How does a binder grip a surface where greasy and charged side chains lie side by side? This site on a DUF2283 domain-containing protein from Rhodoferax sp. consists mostly of β-strands, with valine, leucine and a loop tryptophan among acidic and basic groups. Covering hydrophobic surface is generally favorable, but burying an unpaired charge is costly.

Target: MNIAYDKATDSLYIHLGDCASVASDEVTDGVVLDFDASGTLVGLDVQQAGQRVDVNNLAVQSNYAEQDDILHLRMSDKPITREVSRDWNTHIGYAADGTIVEIVLLDAKRMHRSRMVSGSHHA

Starting nanobody: EVQLVESGGGLVQPGGSLRLSCAASGRTFSIYAMGWFRQAPGKGRELVASIFWLFGGTYYPDSVEGRFTISRDNAKRMVYLQMNSLRAEDTAVYYCAALVKFRGEPLRQYWGQGTQVTVSS

The two are predicted to dock like this:
Amino acid sequence: MNIAYDKATDSLYIHLGDCASVASDEVTDGVVLDFDASGTLVGLDVQQAGQRVDVNNLAVQSNYAEQDDILHLRMSDKPITREVSRDWNTHIGYAADGTIVEIVLLDAKRMHRSRMVSGSHHA
Amino acid sequence: EVQLVESGGGLVQPGGSLRLSCAASGRTFSIYAMGWFRQAPGKGRELVASIFWLFGGTYYPDSVEGRFTISRDNAKRMVYLQMNSLRAEDTAVYYCAALVKFRGEPLRQYWGQGTQVTVSS
């Protein structure tokens, strides 16, 4: 996992995979998931990141539960005071000041994908 | 290990009501969220309600909003789905799902075995 902040565009990008992105899905305002041709999650983009994370003290901790395909990203030590989900697959916790504390993604490597890269090309 | 057991399914007339229950049991865990899914024959599994455990925030898709209500009993580790104004298209197997955290471990997802709801005239 590599993290890159681009000050000129105010974008925080979290690299999760090595393949090129060919598809994207905005799961909540300013949080975009990127997928490769096989449908595997390869990146996460936090847009207008200065409004959504503490870019001056940026630390992202990740935990991937392979057994259940759950990615847990923690971006702050602040208490969560509000939680939202657009659906079951995406859960986001916010601090009182509106910054993102955590993002939980279910089906993180299987989201919007087929089994083309891992040894299946038609199933 | 967590087990989820659904109950309360059955046959009901259109316009009727049912209340589903789901009990979570197992070793000591914290619940992060629970939800109800349904799957009609020949269709994919779809979320019909979810609830965050800490603050009780809920989500409903448009197809059931205003008709279904998810609620919880934290002490009993139970979640409920009150289904009102039932329609034929609500006929499905309903599954309980949970996101749980064991101390010192990542989040895990568990599913129940399902309970049948049939809405027929």

Numbering is sequential along each chain, not by an antibody scheme. All structures and binding effects here are inferred by computation, not observed. Each mutant changes the binder and is compared with the incumbent, the best design so far.

## Mutant 1

Y32P+S50G replaces CDR1's Tyr32, which lies against target His91 and Val104 and hydrogen-bonds to Glu102, and CDR2's Ser50, which touches target Trp88. The mutant ranks far worse, and the model cannot place it reliably. Losing the ring or altering the backbone's flexibility could be responsible.

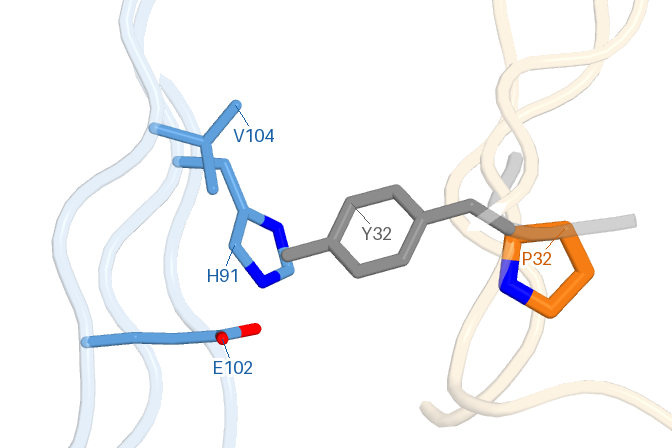
Y32P beside target His91, Glu102 and Val104, with the old side chain gray, the new one orange and target residues blue. Each close-up shows one of several predicted models, with close polar atoms joined by dashes; the text follows the consensus of the predictions, so the two can differ.

## Mutant 2

F52G+G57S alters CDR2, where Phe52 covers target Glu83, Val84, Ser85 and His91, and Gly57 has no lasting contact. The pair is predicted to bind better and becomes the incumbent. Both new residues merely graze target Glu83, while binder Tyr32 settles against target Glu102. Perhaps the phenylalanine fits awkwardly, though neither change is tested alone.

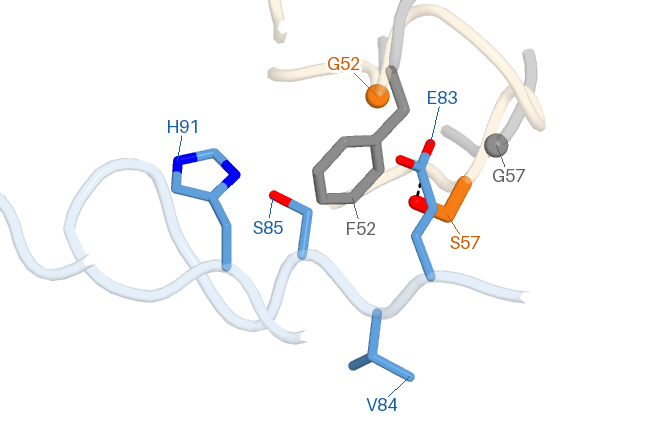
F52G+G57S near target Glu83, Val84, Ser85 and His91.

## Mutant 3

G52F+S57D+L107P changes those two residues grazing target Glu83, plus CDR3's Leu107, which rests on target Ile70, His72 and Val104. It is inferior by the score. Phe52 reaches target Ser85 and His91, and binder Lys101 gains a salt bridge to target Glu102. However, Pro107 loses target Ile70, and Asp57 puts acid near acid, both plausible costs.

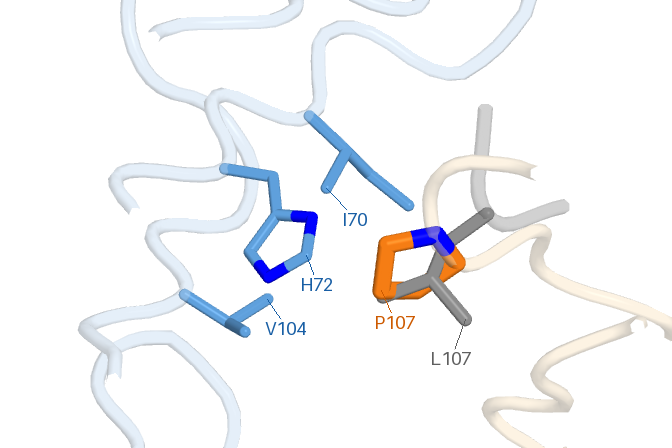
L107P with target Ile70, His72 and Val104.

## Mutant 4

A33N+L107Q replaces Ala33, which touches target Trp88, and Leu107, on the patch around target Val104. By the model, this mutant is far less likely to bind. No dependable pose emerges; polar amides may suit these largely hydrophobic surroundings poorly.

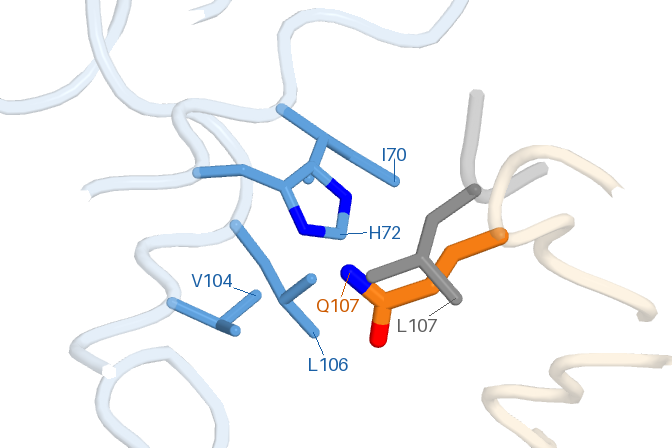
L107Q with target Ile70, His72, Val104 and Leu106.

## Mutant 5

L54N changes a CDR2 leucine that only brushes target Glu83. It is predicted to be helpful and is carried forward. Asn54 makes no persistent contact, so the interface does not explain the gain.

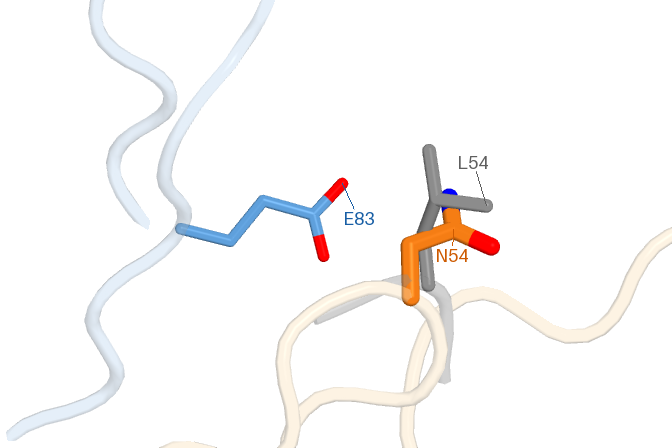
L54N near target Glu83.

## Mutant 6

In G52L+F55L+V100I, Gly52 and CDR3's Val100 have no stable contacts in the incumbent, while Phe55 lies along target Ile80 to Glu83. The mutant is superior by the score and becomes the incumbent.

Leu52 meets target Glu83, Val84 and His91, and Leu55 spans target Thr81 to Glu83. The backbones of Leu55 and Gly56 now hydrogen-bond to target Glu83, with Ser57 nestled alongside. Ile100 stays off the interface, and Tyr32 loses its bond to target Glu102. The leucines may let CDR2 sit closer to the strand, but no single change can be credited.

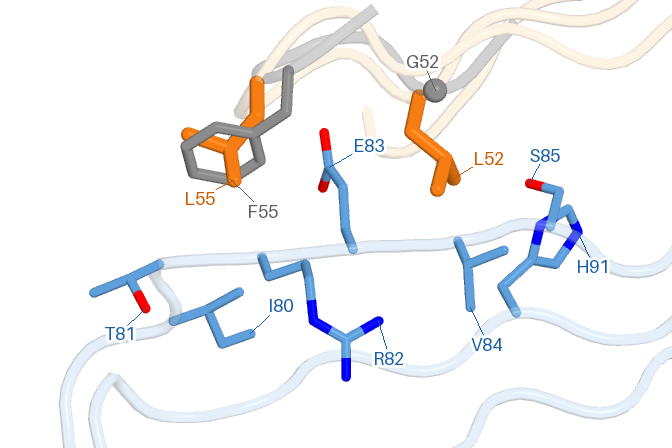
F55L+G52L with target Ile80 to Ser85 and His91.

## Mutant 7

G35L+N54G+Y59N changes Gly35, at the fringe of target Trp88; Asn54, now skimming target Ile80 and Glu83; and Tyr59, which covers target Ser85, Arg86 and Asp87. It ranks far worse, with no trustworthy pose. Crowding near the tryptophan and loss of the tyrosine's broad face are both possible causes.

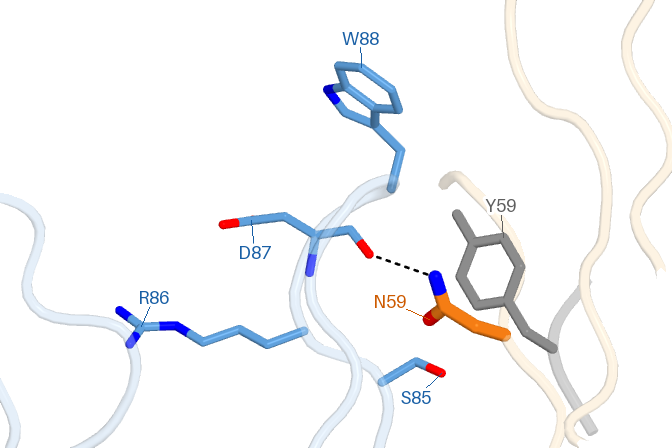
Y59N with target Ser85, Arg86, Asp87 and Trp88.

## Mutant 8

L55E+Q109Y replaces Leu55, along target Thr81 to Glu83, and CDR3's Gln109, which hydrogen-bonds to target Trp88 and, through its backbone, to target Asp68. Predicted binding is far worse, and the placement is uncertain. Glu55 could repel target Glu83, and tyrosine may not reproduce the glutamine's bonding.

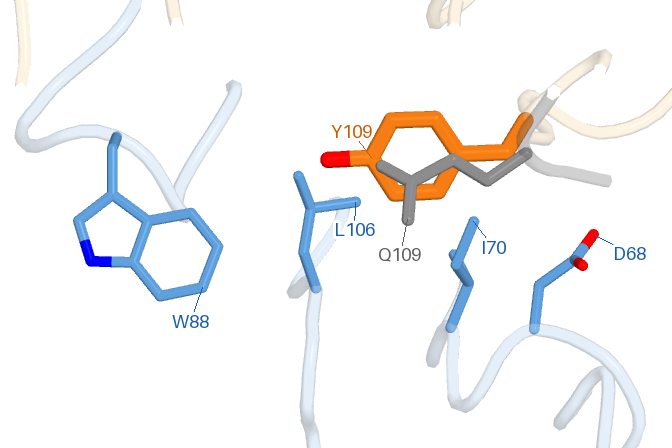
Q109Y with target Asp68, Ile70, Trp88 and Leu106.

## Mutant 9

Q109V changes only that glutamine, the link to target Asp68 and Trp88. It is predicted to be very harmful. Val109 touches target Asp68 and keeps the backbone bond, but cannot hydrogen-bond to the tryptophan. Although Tyr32 regains target Glu102, Gly56 and Ser57 lose their bonds to target Glu83. The glutamine's amide probably helps position the whole binder.

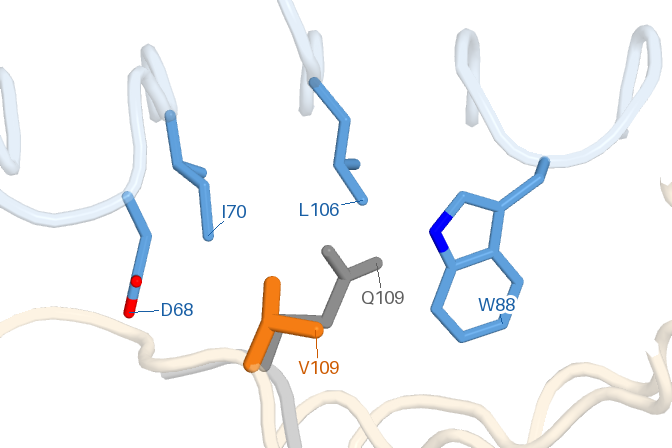
Q109V with target Asp68, Ile70, Trp88 and Leu106.

## Mutant 10

S57R replaces the serine that touches target Glu83 and hydrogen-bonds to its backbone. The mutant is far inferior by the score. Despite its opposite charge, Arg57 finds no lasting partner; Gly56 also loses its bond to target Glu83, and Leu52 leaves target Val84. Close fit seems to matter more here than charge.

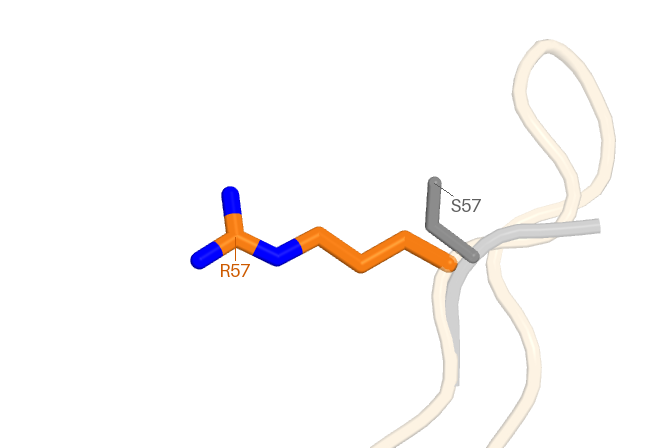
S57R, with the old binder laid onto the new pose and no target residue near enough to draw.

## Mutant 11

N54S+L107F changes Asn54, marginal to target Ile80 and Glu83, and Leu107, against target Ile70, His72 and Val104. It ranks worse. Phe107 keeps the leucine's partners and Ser54 grazes target Glu83, while Leu52 loses target Val84. These small differences leave the cause unclear.

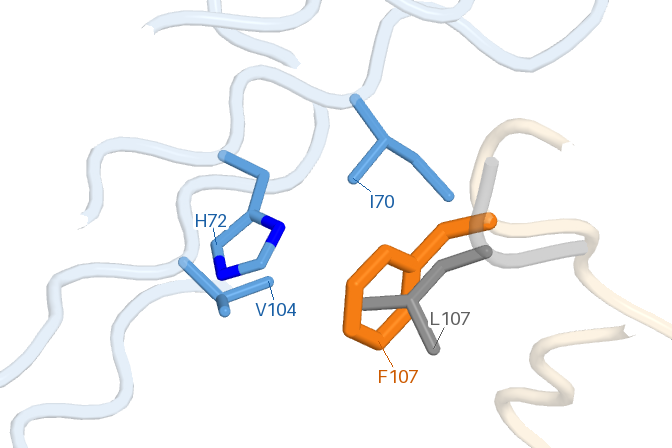
L107F with target Ile70, His72 and Val104.

## Mutant 12

A33F+G35K+L99Y alters residues around target Trp88: Ala33 touches it, Gly35 borders it, and CDR3's Leu99 contacts both it and target Leu106. The model finds binding far less likely.

The binder shifts. Phe33 takes Tyr32's place on target His91 and Val104, Lys35 hydrogen-bonds to target His91 and the Trp88 backbone, and Tyr99 meets target Ile70 and Leu106. Binder residues 33, 37 and 99 all lose the tryptophan, suggesting that the added bulk spoils its pocket.

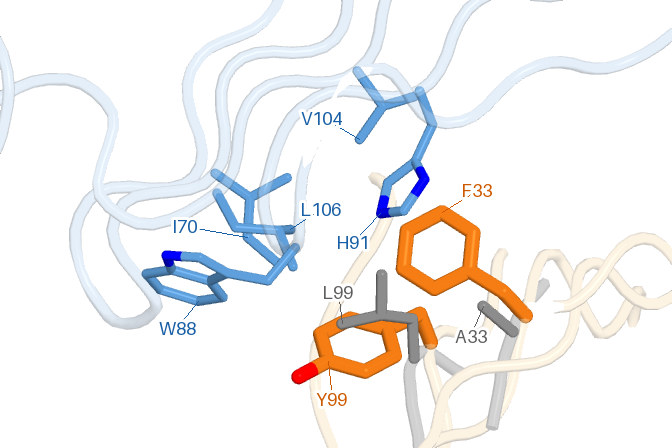
L99Y+A33F with target Ile70, Trp88, His91, Val104 and Leu106.

## Mutant 13

Y32F+A33E+Y59F changes Tyr32, on target His91 and Val104; Ala33, on target Trp88; and Tyr59, on target Ser85 to Asp87. It is predicted to bind far worse. Phe32 keeps its partners, Phe59 loses target Ser85, and Gly56 loses its bond to target Glu83. Glu33 hydrogen-bonds to target Ser85 and His91, but this may not repay burying a charge beside the tryptophan.

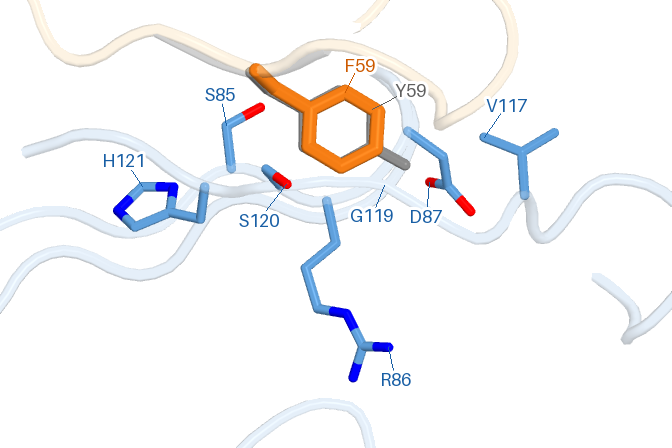
Y59F near target Ser85, Arg86 and Asp87, with the old binder laid onto the new pose.

## Mutant 14

G35F+N54D+L55W replaces Gly35, bordering target Trp88, along with Asn54 and Leu55, which face the strand carrying target Glu83. The ranking is far worse, and no convincing pose results. Either large ring could crowd the interface, and Asp54 adds charge near the glutamate.

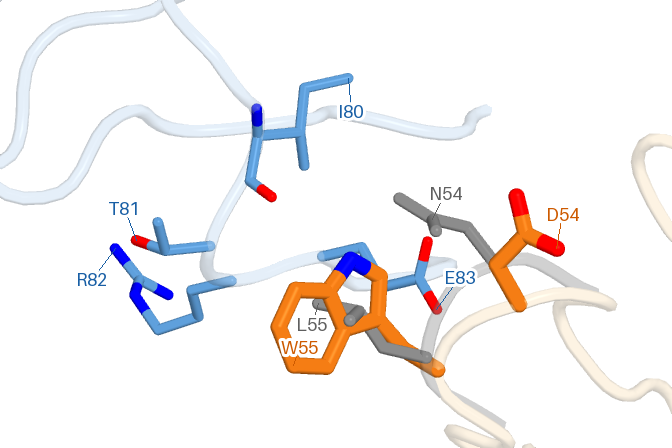
L55W+N54D near target Ile80 to Glu83, with the mutant laid onto the incumbent's pose.

## Mutant 15

L55E+S57K+L107W changes Leu55 and Ser57, both hydrogen-bonded to target Glu83, and Leu107, on target Ile70, His72 and Val104. The combination is predicted to be very harmful. Glu55 only skims the glutamate, Lys57 holds no contact, and Trp107 trades target Ile70 and His72 for His91. Leu52 loses target Val84 and His91, so both loops appear to fit less well.

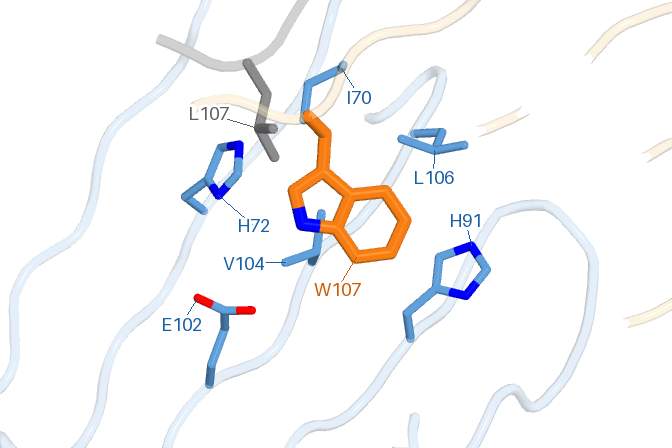
L107W with target Ile70, His72, His91 and Val104.

## Mutant 16

L52M+S57D+Y59G replaces Leu52, on target Glu83, Val84 and His91; Ser57, bonded to target Glu83; and Tyr59, on target Ser85 to Asp87. It is inferior by the score. Met52 exchanges target Val84 for Ser85, Asp57 scarcely reaches the glutamate, and Gly59 loses contact. The backbone bonds from Leu55 and Gly56 also vanish, probably loosening CDR2.

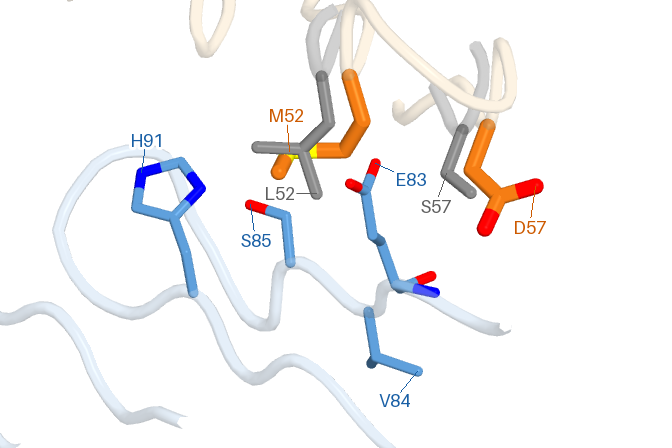
L52M+S57D with target Glu83, Val84, Ser85 and His91.

## What the target wants

The best design is mutant 6, carrying F52L+L54N+F55L+G57S+V100I relative to the start. It ranks far better than the starting nanobody, although its predicted interface is only moderately confident.

Final nanobody: EVQLVESGGGLVQPGGSLRLSCAASGRTFSIYAMGWFRQAPGKGRELVASILWNLGSTYYPDSVEGRFTISRDNAKRMVYLQMNSLRAEDTAVYYCAALIKFRGEPLRQYWGQGTQVTVSS

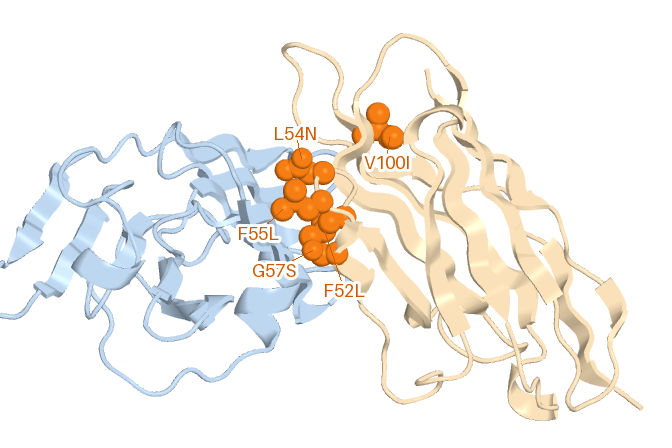
The final complex, with the target pale blue, the binder pale orange and side chains that differ from the start as orange spheres.

The predictions favor enclosing target Trp88 with binder Ala33, Phe37, Leu47, Ser50, Ala97 and Leu99, leaving Gly35 small and keeping Gln109 as a hydrogen-bonding partner. Along the strand carrying target Glu83, they favor leucines at binder positions 52 and 55, serine at 57, and backbone hydrogen bonds from CDR2, with asparagine at the peripheral position 54. Binder Tyr32 and Tyr59 supply aromatic faces, and Leu107 covers target Ile70, His72 and Val104.

The clearest single-change evidence is for choosing Asn54 and avoiding valine at 109 and arginine at 57. Combined changes also argue, less directly, against bulk or charge at binder positions 33 and 35, acids near target Glu83, and replacing Tyr32, Tyr59 or Leu107.